Tuning a nanobody against a heavy metal-binding protein

The target is a heavy metal-binding protein from Actinomycetes, or possibly one domain of it, and the binder is a 116-residue nanobody.

Target sequence: MTHVTFSTTGFTCPSCVKKIEKTVGRLAGVDDVAVMFNANKVRVTFDETAQQADTIARTIADLGYPVTATSRPVAV

Starting nanobody: QVQLVESGGGLVRTGGSLRLSCAASGSYFIPYSVKWYRQAPGLQREWIATIRRYGKDDYASSVEGRFTGSRENEETVYLYLNNLEPEDTAVYYCEVFDIEEFRYYWGQGTQVTVSS

Predicted starting complex, target first:
């Protein structure tokens, strides 16, 4: 499993939390997602053999929340 | 600090059923995926199920079709064990990885014993 933190923008109301969590959490290979609304971050744990950080980042951006940075992946 | 507690184990005959529970200590709900493992005497701990908050649950081939997970409420994750066989005899554990705290939590385990 791999842990990555995405830095985002566009968090304007709390409803984005559930939207991101449901959409990202349902992606293949994703175990968990946590939206850190006040920090403008999204943390994801995923199986790197079934999912890629770039795909997750595009998913977040396509929901309307541009990704400005991606952390180094950490094995978990 | 969060601690996990497994419960619902016991002695059951071949073909029987049990419901295991995984709960956090106190009044906390479990906001993350729960992984179930089991360990039979003399064997390594074996992954058997991942019960996700979002997305599809996954099962090891050895239990698929017989075991089913559920998140019926915010506080407890269940694992329904059906059509039990003597080979299912083990201590069953649940695990959570807290991605905000960057910490693993385990329970003490619950014993399941299947007699012929």
């Amino acid at each position: 499993m791999t842990h990555v933190t995405f830095s985002t923008t566009g968090f304007t109301c709390p409803s984005c939390v559930k939207k991101i969590e449901k959409t990202v959490g349902r992606l293949a290979g994703v175990d968990d997602v946590a939206v850190m609304f006040n920090a403008n971050k999204v943390r994801v744990t995923f199986d790197e053999t079934a999912q890629q950080a770039d795909t997750i980042a595009r998913t977040i951006a396509d929901l309307g929340y541009p990704v400005t940075a991606t952390s180094r992946p950490v094995a978990v | 600090q969060v601690q996990l507690v497994e419960s619902g184990g016991g002695l059951v005959r071949t073909g029987g059923s049990l419901r295991l529970s995984c709960a956090a200590s106190g009044s906390y709900f479990i906001p993350y995926s729960v992984k179930w493992y089991r360990q039979a005497p003399g064997l390594q701990r074996e992954w058997i199920a991942t019960i996700r908050r979002y997305g599809k649950d996954d099962y090891a081939s050895s239990v698929e079709g017989r075991f089913t997970g559920s998140r019926e409420n915010e506080e407890t994750v269940y694992l329904y064990l059906n059509n039990l066989e003597p080979e299912d005899t083990a201590v069953y554990y649940c695990e959570v990885f807290d991605i905000e705290e960057f910490r693993y939590y385990w329970g003490q385990g619950t014993q399941v014993t299947v007699s012929s």

All structures here are computed, and every verdict on binding comes from a prediction of the interface, with nothing measured. Residues are numbered sequentially along each chain, without an antibody numbering scheme.

The starting design sits across the target's strands and the side of a helix. In CDR1, Y32, S33 and K35 gather around the target's acidic D31 and D32. From CDR2, R52 also reaches D31, while Y54 lies on the helix. CDR3 covers the strands with F97, I99, E100 and F102. Each round mutates the parent sequence, meaning the leading design at that point, and is compared with it.

Round 1. What does R52E do in CDR2? Result: the modelled interface deteriorates sharply. The arginine forms a salt bridge with the target's D31 and a hydrogen bond to the backbone of its V30. With glutamate there, the nanobody cannot be placed reliably. A negative charge facing D31 probably turns attraction into repulsion, so R52 stays.

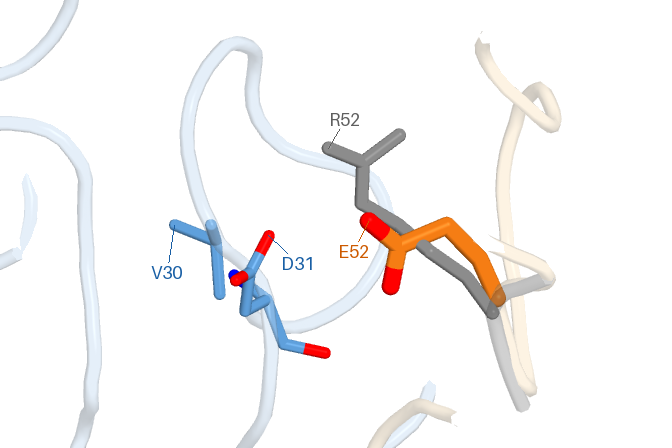
R52E, laid onto the parent's pose near the target's V30 and D31, with the old side chain gray, the new one orange and target residues blue. These views use one predicted model apiece and draw its polar contacts as dashes; the description keeps to bonds found in a majority of the models.

Round 2. How does E100R fare in CDR3? Result: the modelled interface improves, and this becomes the parent sequence. The glutamate rests against the target's A34 and hydrogen-bonds through its backbone to R43. Arginine keeps both contacts, adds a salt bridge to the target's E21, lies along M36 and hydrogen-bonds to the backbone of V35. The binder's I99 also gains a backbone hydrogen bond to R43. A long, positive side chain seems well suited to crossing the strand and reaching the acidic helix residue.

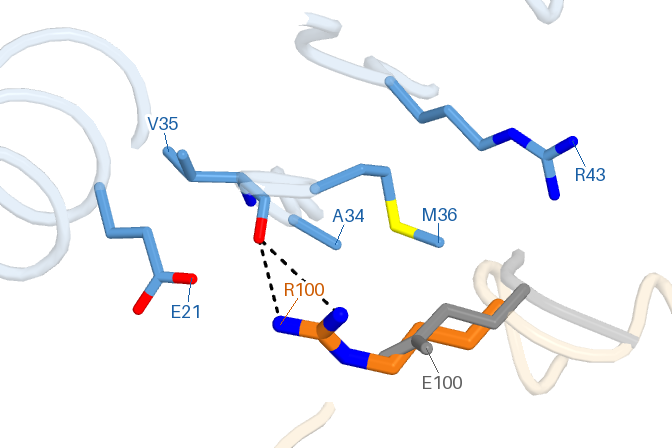
E100R with the target's E21, A34, V35, M36 and R43.

Round 3. What happens with K35Y in CDR1? Result: it is predicted to be very harmful. The lysine makes a salt bridge with the target's D31, and the tyrosine variant has no dependable docked position. Losing the charge is a likely cause, though the bulky ring may also fit poorly. K35 is retained.

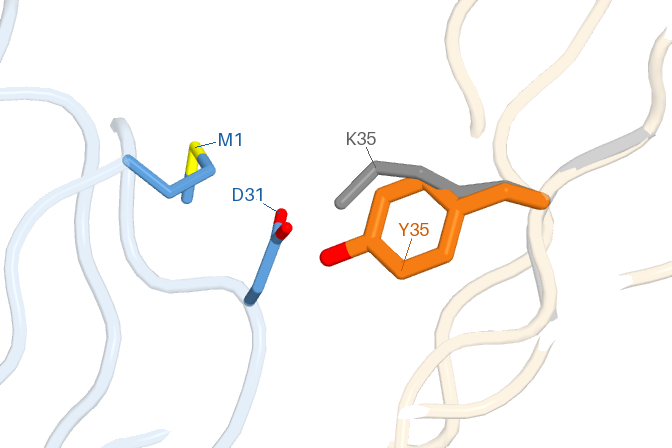
K35Y, superimposed on the parent's pose, with the target's M1 and D31.

Round 4. What about Y54K in CDR2? Result: the modelled interface deteriorates severely. The tyrosine lies against E21, K22 and G25 of the target's helix, whereas the lysine variant yields no trustworthy complex. Lysine lacks the ring's broad surface, and the nearby target residues K22 and R26 may repel it. The parent keeps Y54.

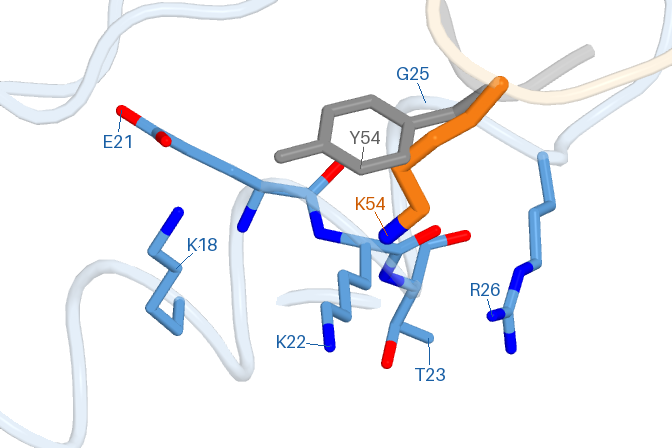
Y54K, placed on the parent's pose, with the target's K18, E21, K22, T23, G25 and R26.

Round 5. What is the effect of Y32T in CDR1? Result: the mutation is predicted to be harmful and is dropped. Tyrosine leans on the target's D32, which the shorter threonine only grazes. The binder's I99 and F102 pick up contacts with the target's V33 and V74, respectively, but I99 loses its backbone bond to R43. Threonine may cover too little of this surface.

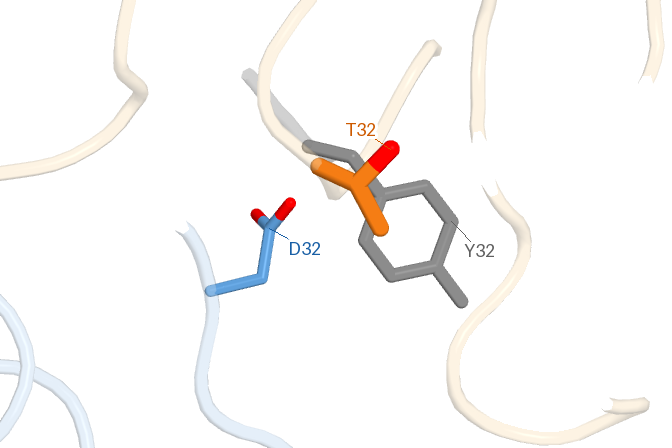
Y32T beside the target's D32.

Round 6. How does Y32L compare with the parent? Result: the modelled interface deteriorates, so Y32 stays. Leucine touches the target's D32 and V33 and forms a backbone hydrogen bond to D32. The binder's S33 draws closer to D31, and its E74 gains a salt bridge with the target's K18. However, S33 loses its hydrogen bonds to D32, and R100 its bond to the target's V35. These losses may outweigh the gains.

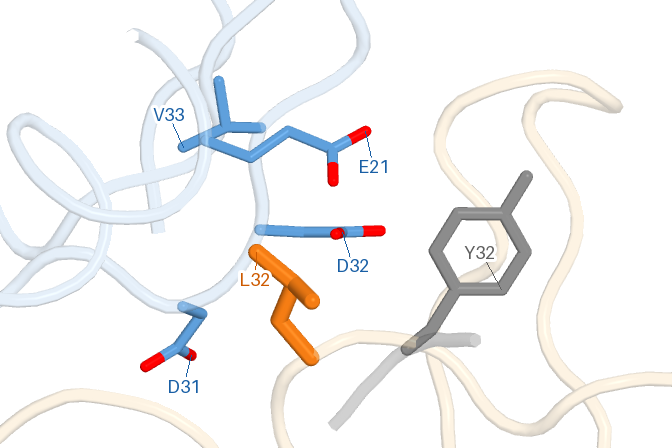
Y32L with the target's E21, D31, D32 and V33.

Round 7. Next door, what does S33N do? Result: it is predicted to be strongly harmful and is discarded. Serine hydrogen-bonds to the backbone of the target's D31, and to D32 through both its own backbone and its side chain. Asparagine keeps only the D31 bond. The binder's Y32 also comes off D32, and I99 loses its backbone bond to R43 while gaining contact with V33 and A34. The larger side chain probably disturbs a snug fit.

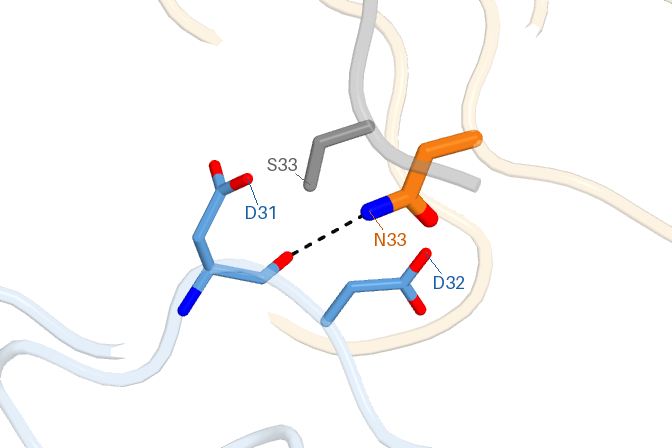
S33N with the target's D31 and D32.

Round 8. Where does Y32E lead? Result: the modelled interface deteriorates, and the parent stands. Glutamate still rests against the target's D32, and the binder's S33 and I99 gain contacts with D31 and V33, respectively. Repulsion from the aspartates is plausible, but neutral threonine and leucine also do worse than tyrosine. The shared cause may be loss of the aromatic ring.

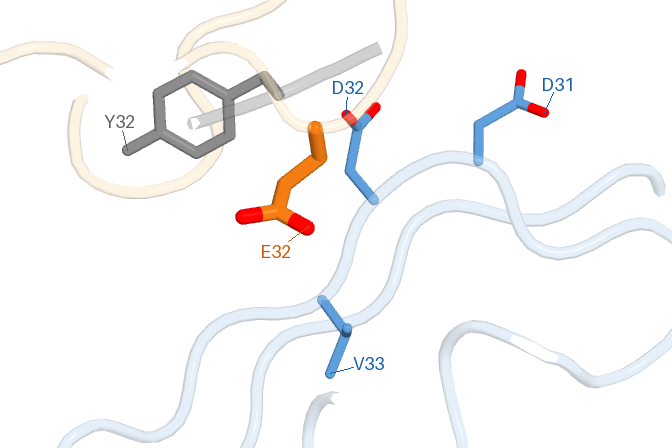
Y32E with the target's D31, D32 and V33.

Round 9. What does Y104W bring to CDR3? Result: it is predicted to be harmless, with no clear gain, and is not kept. Tyrosine only brushes the target's V76, while the larger tryptophan settles against it. Extra contact at this edge appears to matter little.

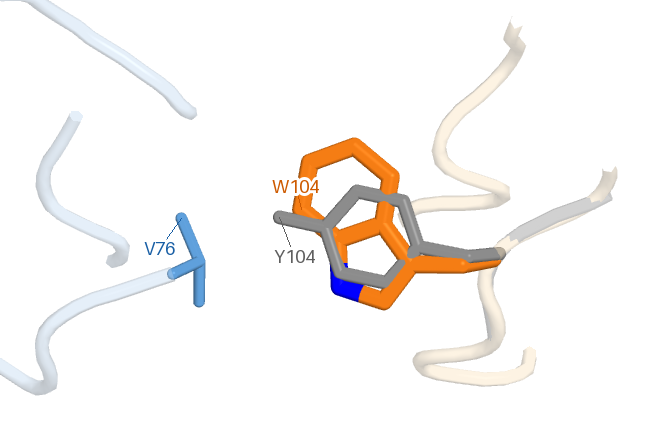
Y104W beside the target's V76.

Round 10. And Y104F? Result: the modelled interface is essentially unchanged, as is the parent sequence. Phenylalanine also makes fuller contact with the target's V76 than tyrosine does. The hydroxyl seems dispensable, and closer hydrophobic contact again brings no advantage.

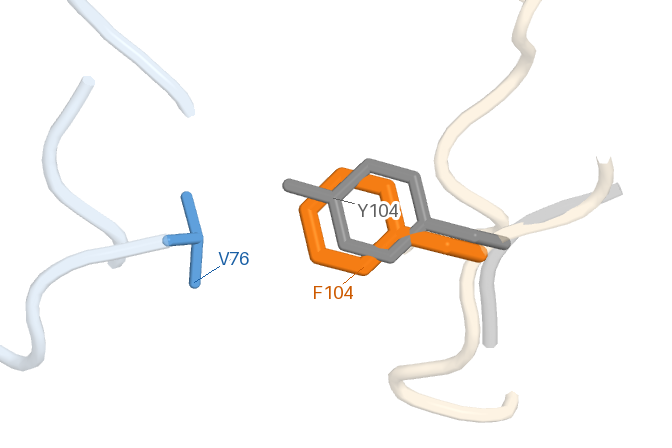
Y104F beside the target's V76.

Round 11. How does Y104H fare? Result: it is predicted to be helpful and joins E100R in the parent sequence. Histidine, like tyrosine, only skims the target's V76, so its own contacts do not explain the gain. Elsewhere, the binder's S33, F97 and I99 gain contact with the target's D31, T45 and V33, respectively, while R100 loses its bond to V35. The smaller ring may let the loops settle differently.

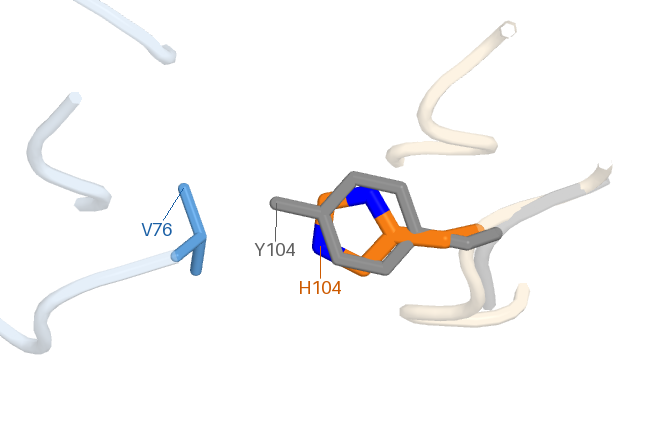
Y104H near the target's V76.

Round 12. What follows from F102V in CDR3? Result: the modelled interface holds about level, and F102 stays. Phenylalanine lies against the target's H3 and V76, whereas valine makes only glancing contact with H3 and R43. The binder's I99 also loses its backbone bond to R43. Neither the ring nor that bond appears essential.

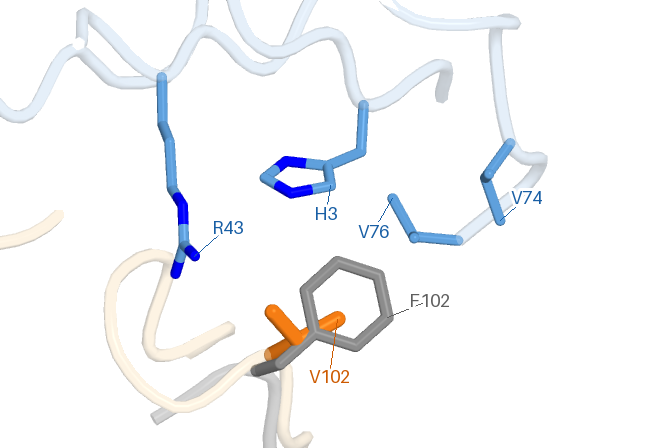
F102V with the target's H3, R43, V74 and V76.

Round 13. What does F97Y do in CDR3? Result: it is predicted to be harmless but no better, and is left out. Tyrosine preserves phenylalanine's contacts with the target's T45 and V76 and adds a hydrogen bond to H3. The binder's F102 gains contact with R43, but I99 loses D32, V33 and its backbone bond to R43. The gains and losses may cancel.

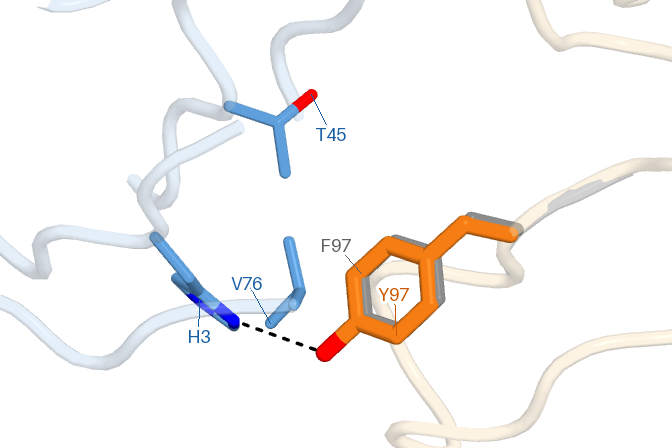
F97Y with the target's H3, T45 and V76.

Round 14. Back in CDR1, what about S33G? Result: the modelled interface deteriorates, so serine remains. Glycine keeps the backbone hydrogen bond to the target's D32 but gives up the side-chain bond and the contacts with D31. Together with S33N, this suggests the position needs a side chain that is both small and able to hydrogen-bond.

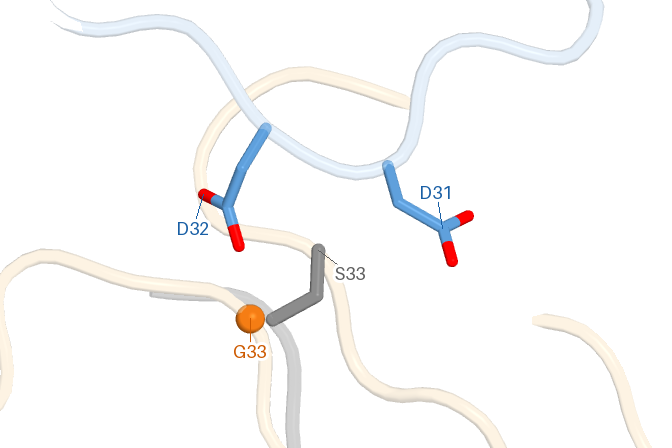
S33G with the target's D31 and D32.

Round 15. What is the effect of P31L in CDR1? Result: the mutation is predicted to be helpful and enters the parent sequence. Proline and leucine both sit at the fringe of the target's D32, so direct contact offers no explanation. The binder's R100 regains its hydrogen bond to the backbone of the target's V35, while I99 loses contact with V33. Removing proline's backbone constraint may let the loop adjust.

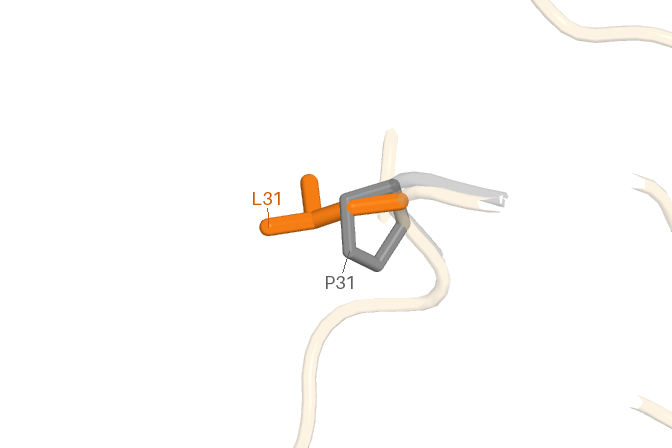
P31L, with no target residue close enough to be drawn.

Round 16. How does F97Y behave with L31 in place? Result: the modelled interface stays about the same, and F97 is kept. Tyrosine again holds the contacts with the target's T45 and V76 and adds a hydrogen bond to H3. The binder's F102 trades V76 for R43, and I99 comes away from H3 and D32. The new bond again seems offset by neighbouring losses.

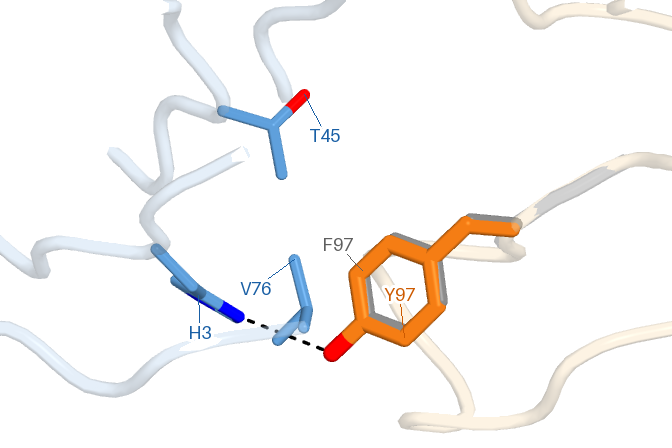
F97Y in the L31 parent, with the target's H3, T45 and V76.

The best design overall carries P31L, E100R and Y104H. Its interface is modelled with confidence and is predicted to be far better than the starting one.

Final nanobody: QVQLVESGGGLVRTGGSLRLSCAASGSYFILYSVKWYRQAPGLQREWIATIRRYGKDDYASSVEGRFTGSRENEETVYLYLNNLEPEDTAVYYCEVFDIREFRHYWGQGTQVTVSS

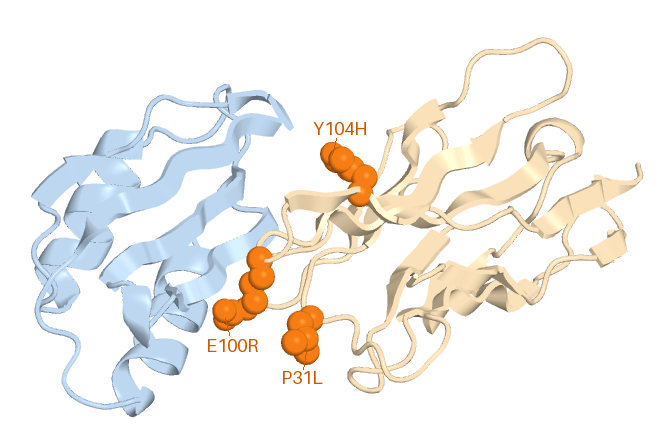
The final complex, with the target pale blue, the binder pale orange and the side chains that differ from the start as orange spheres.

What does this target want from a binder? The predictions favor positive side chains facing its acidic residues: K35 and R52 at D31, and R100 reaching across the strand to E21. They also favor a small hydrogen-bonding serine at binder position 33, with tyrosine at 32 against the target's D32 and at 54 against its helix. Hydrophobic F97 and I99 cover the strands, although I99 is never varied.

The edge near the target's V76 is more forgiving. Binder position 97 accepts tyrosine and 102 accepts valine, while extra contact from 104 brings no predicted benefit. Histidine at 104 and leucine at 31 are favored, probably for indirect reasons. The predictions argue against removing the positive charges around the target's D31, putting lysine at binder position 54, giving up the ring at 32, or making the side chain at 33 larger or smaller.